# Interface substitutions in a nanobody against a Pseudomonadota peptidase

The target is a peptidase from Pseudomonadota: MSACAGSEPFALQVIGNSMMPEFPDGCIVIIEPDGVIKDGSYVVADTDEEVLLRRARTDGNKWWLEALEPGHPDIPSPGPTSMRGLVIQRAGRRRKDRKYYL

The starting nanobody, numbered sequentially rather than by an antibody scheme, is: QVQLQESGGGLVQAGGSLRLSCAASERIESFLSIGWFRQAPGREREFLAQIYLNFGRTYYAESVKDRTTISRDNAKNTVYLEMNNLNADDTGIYFCAASVLVGDRKRGDMDYWGQGTQVTVSS

Structure prediction before any mutation:
Amino acid sequence: MSACAGSEPFALQVIGNSMMPEFPDGCIVIIEPDGVIKDGSYVVADTDEEVLLRRARTDGNKWWLEALEPGHPDIPSPGPTSMRGLVIQRAGRRRKDRKYYL
Amino acid sequence: QVQLQESGGGLVQAGGSLRLSCAASERIESFLSIGWFRQAPGREREFLAQIYLNFGRTYYAESVKDRTTISRDNAKNTVYLEMNNLNADDTGIYFCAASVLVGDRKRGDMDYWGQGTQVTVSS
Repeated sequence: MSACAGSEPFALQVIGNSMMPEFPDGCIVIIEPDGVIKDGSYVVADTDEEVLLRRARTDGNKWWLEALEPGHPDIPSPGPTSMRGLVIQRAGRRRKDRKYYL
Repeated sequence: QVQLQESGGGLVQAGGSLRLSCAASERIESFLSIGWFRQAPGREREFLAQIYLNFGRTYYAESVKDRTTISRDNAKNTVYLEMNNLNADDTGIYFCAASVLVGDRKRGDMDYWGQGTQVTVSS
């Protein structure tokens, strides 16, 4: 039995509209806890008040988190060490709603 | 249906310690987080501690962080709350709760709640 047996990908359901149109309210995402986060990765990120689904961005020097829906300010980030998981898949009933992410 | 069951409550002497258990009906790795809350008579329910089960992160309310530990045992599908140096203000019903949704919500927003276990601190 491996000490890392609990590190498998897991599913979460999305609530809210901040990541429209890519992640609609109610969709299922698959999260890799140990994924490598790069510019453009979709991540579960932890802030002082919230646990958010966001797009991680970097210009090489700074990182920030952005929503896809207008009206959500960018959130400065210390970088990948503050991000808790990488979205690797969006699940859906119809094939066109399913998507895999690097 | 997710079910959570608290145990380990009861009468404790002031200055003593408690260790509460929250047993889940499903693998705890399937949740985003499990948290502990308490409610004293006539007061609103207050956040105590939270663990993000796949991320290795814990959060504690400032008022109890110096004497409180949240931990887990994945094999038993159980999360624990330990609290030391109890006093009369710690009397109340202690609840565990689980979160399974990510997105537009606050850290304290929980989706499933246990029934609660009474802790009574005597002098």

All structures, and all judgments of whether binding rises, falls or holds, are computed rather than measured.

## CDR contacts with the target's strands

The first design applies L32I, R57K and V102M to the starting sequence, the initial template. Binder Leu32 rests on target Leu12, and binder Arg57 lies against the like-charged target Arg84. In CDR3, Val102 contacts target Leu12, Val14 and Val44 and pairs its backbone with target Gln13 and Ile15. The combination is likely to be highly detrimental to binding. No reliable complex emerges, so the cause is unresolved.

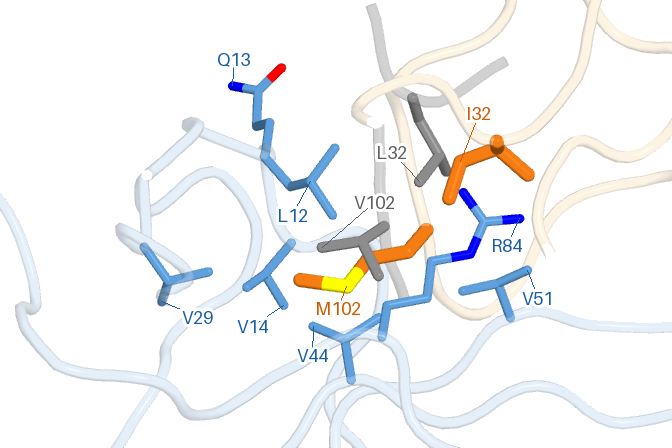
V102M and L32I near target Leu12, Val14 and Val44, with old side chains gray, new ones orange and target residues blue. Each close-up shows one of several predicted models, with close polar atoms joined by dashes; the text counts only contacts that most of the models share.

Y52V, F55Q and Y59N alter CDR2, where Tyr52 contacts target Val51, Phe55 covers target Phe10, Val44 and Arg84, and Tyr59 hydrogen-bonds to target Asp46. The predicted effect on affinity is severely detrimental. The binder cannot be placed with confidence, plausibly because losing these aromatic rings together removes too much nonpolar surface.

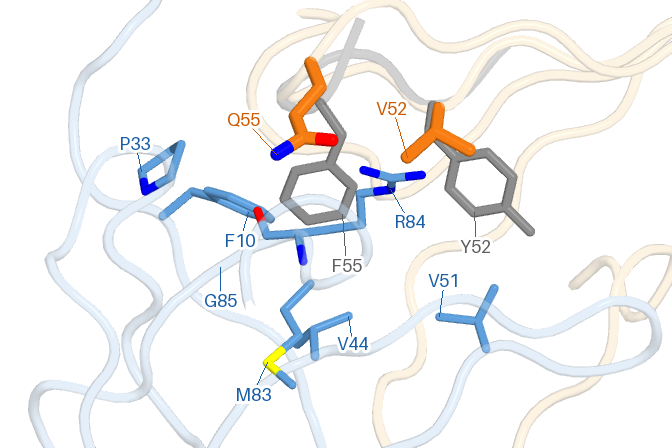
F55Q and Y52V, overlaid on the template's pose, near target Phe10, Val44, Val51 and Arg84.

L32S and R105H replace side chains that lie against target Leu12 and Ile15, respectively. Our model estimates that the pair diminishes binding. Binder His105 keeps its contact, but Ser32 only grazes target Leu12. The pose shifts, and binder Tyr59 trades its hydrogen bond with target Asp46 for one with the Thr47 backbone. Lost hydrophobic contact at position 32 may contribute, although it is not tested alone.

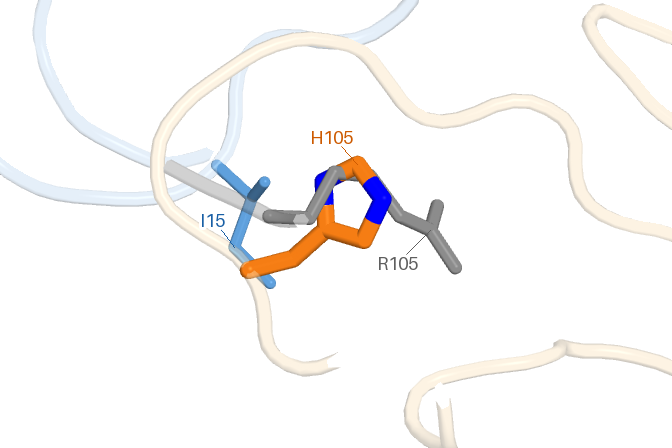
R105H beside target Ile15.

F55L alone removes the ring that meets target Phe10, Val44 and Arg84. Should it be adopted, the target is expected to be held about as tightly. Binder Leu55 contacts target Phe10, Pro33 and Arg84, suggesting that a sizeable aliphatic group can stand in for the ring. The template keeps Phe55.

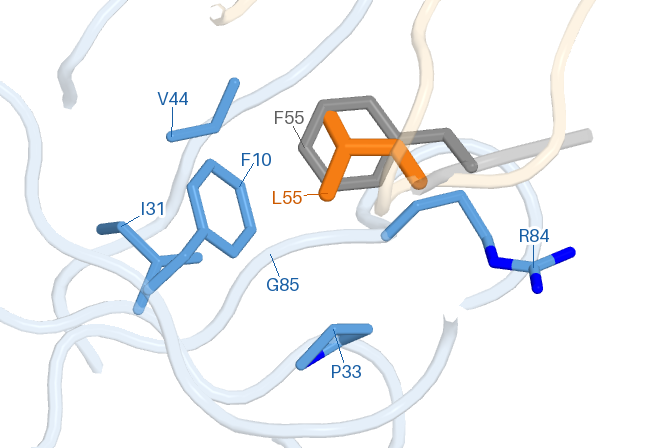
F55L among target Phe10, Pro33, Val44 and Arg84.

F55V replaces the same ring, while G103L adds a side chain to a CDR3 glycine that skims target Ile15 and Val51 to Leu53. Relative to the template, this design is likely detrimental to binding. The pose changes: binder Val55 meets target Asp46, and binder Leu103 takes up the hydrophobic site and backbone pairing previously used by Val102. The added leucine may compete with its neighbor and pull the loop out of register.

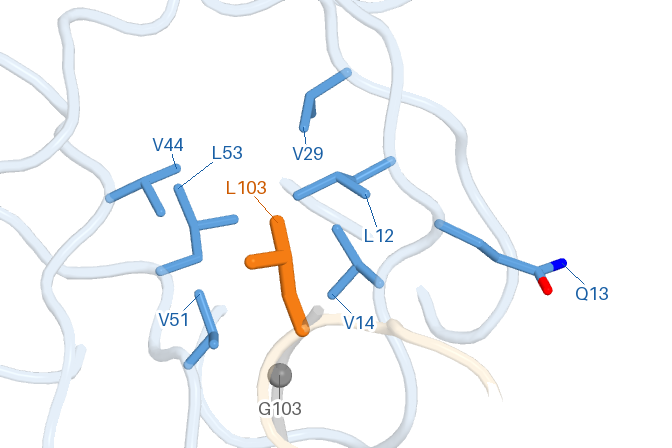
G103L among target Leu12, Val14, Val44, Val51 and Leu53.

F55Q and V102W change the binder residues facing target Phe10 and Val14, respectively, both of which also touch target Val44. The computed effect on affinity is strongly detrimental. No dependable pose is found. Tryptophan may be too large for the site, and glutamine may be a poor partner for a largely nonpolar patch.

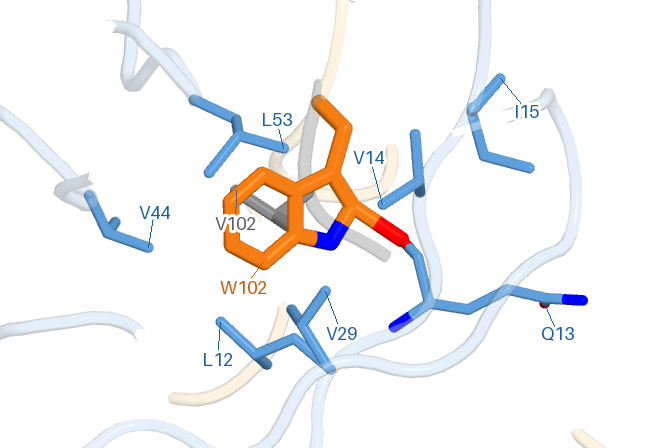
V102W near target Leu12, Val14, Val44 and Leu53.

E29S, F55L and G103V come next. Binder Glu29 brushes target Phe10, on which binder Phe55 also rests, and Gly103 lies lightly along the target's Val51 strand. Our model estimates that these substitutions greatly diminish binding, and it yields no trustworthy complex. Since F55L alone is about neutral, crowding at position 103 is a reasonable suspect, though E29S is not excluded.

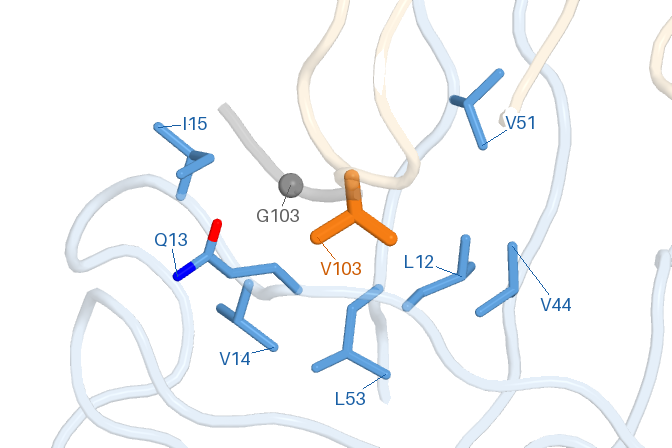
G103V near target Ile15, Val51 and Leu53.

## CDR3 and the adjoining target loops

V102I and D104T are made on the still unchanged template. Binder Val102 sits among target Leu12, Val14 and Val44, while binder Asp104 touches target Gly16 and hydrogen-bonds to Ile15, Asn17 and Ser18 of the same loop. With both adopted, the target is predicted to be held more tightly, and this design becomes the template.

Binder Ile102 keeps the valine's contacts and also reaches target Val51, Leu52 and Leu53. Binder Thr104 hydrogen-bonds to target Ser18 and Arg54 and leans on Leu52. New backbone hydrogen bonds join binder Gly103 to target Leu53 and binder Arg105 to target Val51. Together, the substitutions appear to fill the hydrophobic site better and seat CDR3 along this strand.

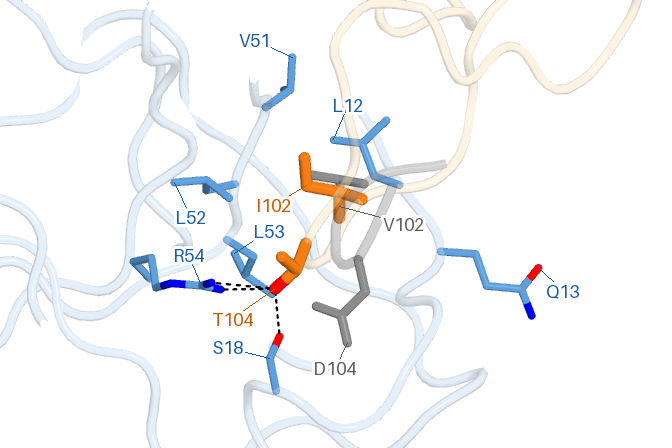
V102I and D104T with target Leu12, Ser18 and Val51 to Arg54.

L32A, N54D and I102Q alter the binder's contacts with target Leu12, Phe10 and the hydrophobic site around Val14, respectively. The set is likely very detrimental to binding compared with the new template. The binding mode becomes uncertain. Burying a polar amide at position 102 would be costly, but the other substitutions may share the blame.

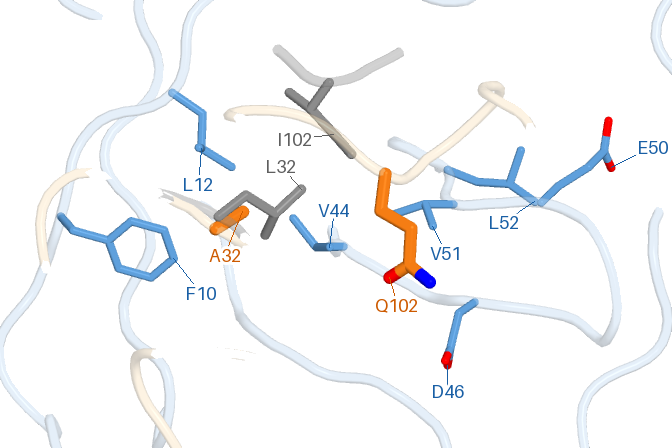
I102Q and L32A, overlaid on the template's pose, near target Leu12, Val44 and Val51.

F55Y adds a hydroxyl to the ring now touching target Phe10, Ile31, Pro33, Val44 and Arg84. It comes with R107Y, which replaces an arginine that forms a salt bridge with target Asp46 and hydrogen-bonds to the target backbone at Thr47 and Glu49. The expected effect on affinity is sharply detrimental. Without a credible pose, loss of the salt bridge cannot be distinguished from a poorly accommodated hydroxyl.

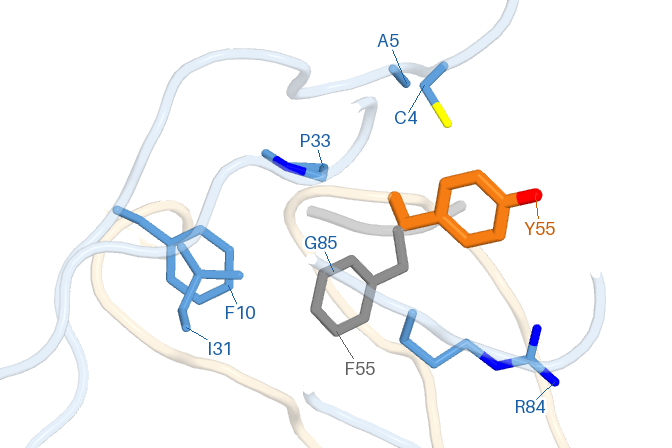
F55Y, overlaid on the template's pose, near target Phe10, Ile31, Pro33 and Arg84.

E29I and N54H change binder residues beside target Phe10, and R107I removes the same arginine from target Asp46. Our model estimates that the combination boosts binding, and all three are carried forward.

Binder Ile107 keeps the backbone bond to target Glu49 and lies against Glu49 and Glu50. Binder His54 stays on target Phe10, while Ile29 has no persistent partner. Binder Arg57 now forms salt bridges with target Asp46 and Asp48, and binder Tyr59 bonds to the backbone of target Thr47. Binder Phe55, however, loses contact with target Phe10, Pro33 and Val44. CDR2 seems to take over charge pairing with the acidic loop, although no single substitution can be credited.

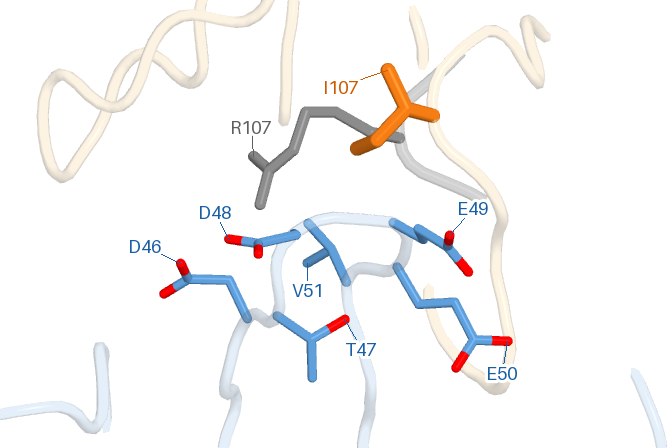
R107I beside target Asp46 to Val51.

Y52M and Y59E replace the tyrosine on target Val51 and the one engaging target Thr47 and Asp48. Should they be adopted, the target is predicted to be held far more weakly. Binder Met52 scarcely reaches target Val51, binder Glu59 makes no lasting contact, and binder Arg57 loses its salt bridge to target Asp48. Reduced packing and repulsion between the new carboxylate and the acidic loop are plausible causes.

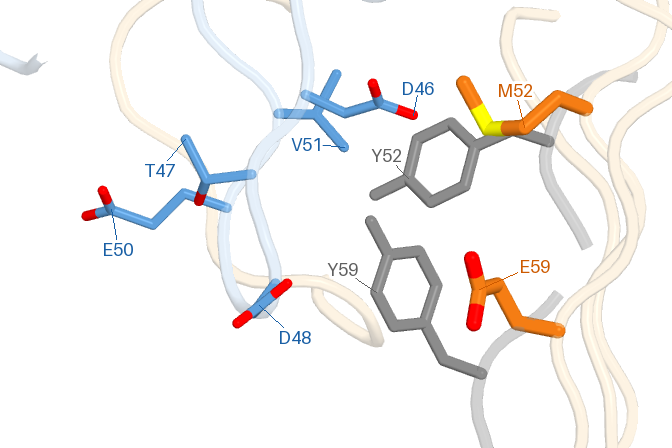
Y59E and Y52M near target Asp46, Thr47, Asp48 and Val51.

## The interface rim and the Arg84 patch

R27N changes a CDR1 arginine that has no consistent contact with the target. It is likely detrimental to binding relative to the template. Binder Asn27 is equally detached, so the contacts do not explain the result.

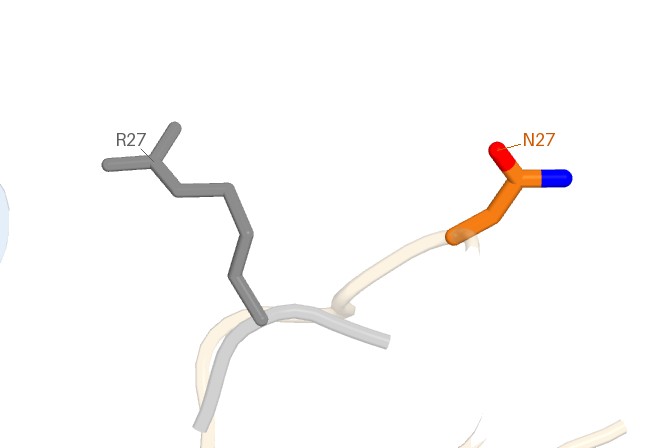
R27N, with the template overlaid on the new pose and no target residue close enough to draw.

R105L replaces a CDR3 residue whose backbone pairs with target Val51. The modelled effect on affinity is heavily detrimental, and no well-defined complex remains. Leucine could make the same backbone bond, so that contact does not account for the loss. The positive charge may matter near the target's acidic residues.

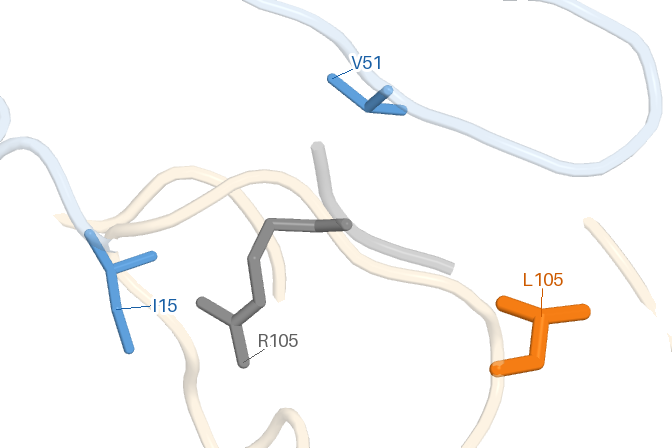
R105L, overlaid on the template's pose, near target Ile15 and Val51.

V100Y enlarges a CDR3 residue in marginal contact with target Leu12 and Gln13. Our model estimates that it diminishes binding drastically. The binder's placement is unresolved, perhaps because the ring crowds the interface or distorts the loop.

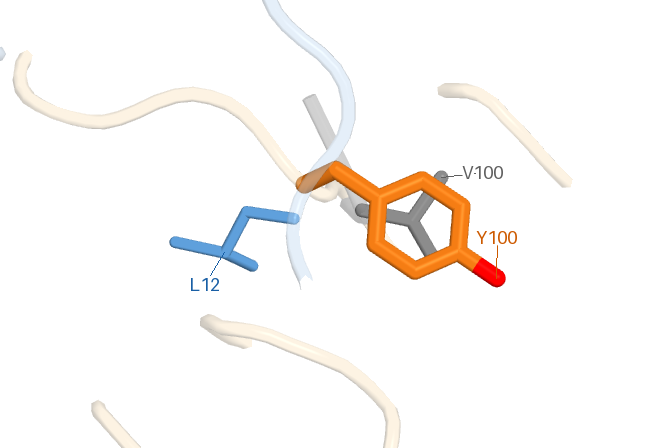
V100Y, overlaid on the template's pose, beside target Leu12.

F55W enlarges the CDR2 ring, which in this template rests only on target Arg84. With it adopted, the target is expected to be held more tightly, and the substitution is kept. Binder Trp55 contacts target Val44, Val51 and Arg84 and hydrogen-bonds to target Asp46, while binder Arg57 gains a bond to the backbone of target Thr47. The indole probably suits this boundary between nonpolar and acidic surface because it offers both a broad face and an NH donor.

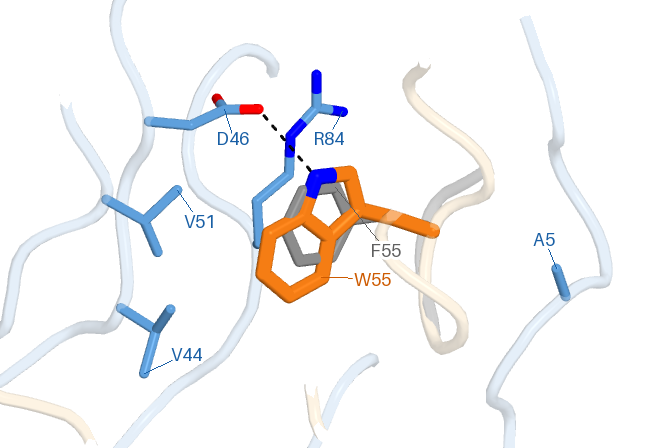
F55W among target Val44, Asp46, Val51 and Arg84.

## The whole interface

The best design carries E29I, N54H, F55W, V102I, D104T and R107I and is predicted to bind far better than the start: QVQLQESGGGLVQAGGSLRLSCAASERIISFLSIGWFRQAPGREREFLAQIYLHWGRTYYAESVKDRTTISRDNAKNTVYLEMNNLNADDTGIYFCAASVLIGTRKIGDMDYWGQGTQVTVSS

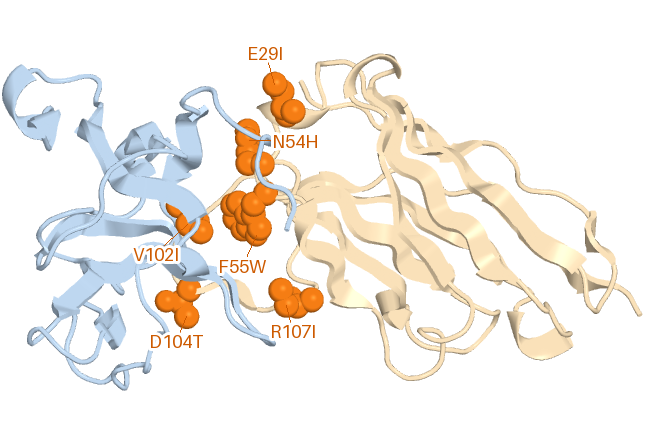
The final complex, with the target pale blue, the binder pale orange and side chains that differ from the start as orange spheres.

The predictions favor a CDR3 that pairs its backbone with the target at Gln13, Ile15, Glu49, Val51 and Leu53. On the binder, this goes with a branched aliphatic Ile102 in the hydrophobic site, glycine at 103, a small hydrogen-bonding Thr104 and arginine at 105. Position 107 can be nonpolar, at least when binder Arg57 pairs with target Asp46 and Asp48. In CDR2, the predictions favor tryptophan at 55 and tyrosines at 52 and 59, while CDR1 keeps Leu32 against target Leu12.

Single substitutions argue against asparagine at binder position 27, tyrosine at 100 and leucine at 105. Combined substitutions argue, less specifically, against polar or very bulky residues at 102, branched side chains at 103, small or amide side chains at 55, and a negative charge at 59 facing the target's acidic loop.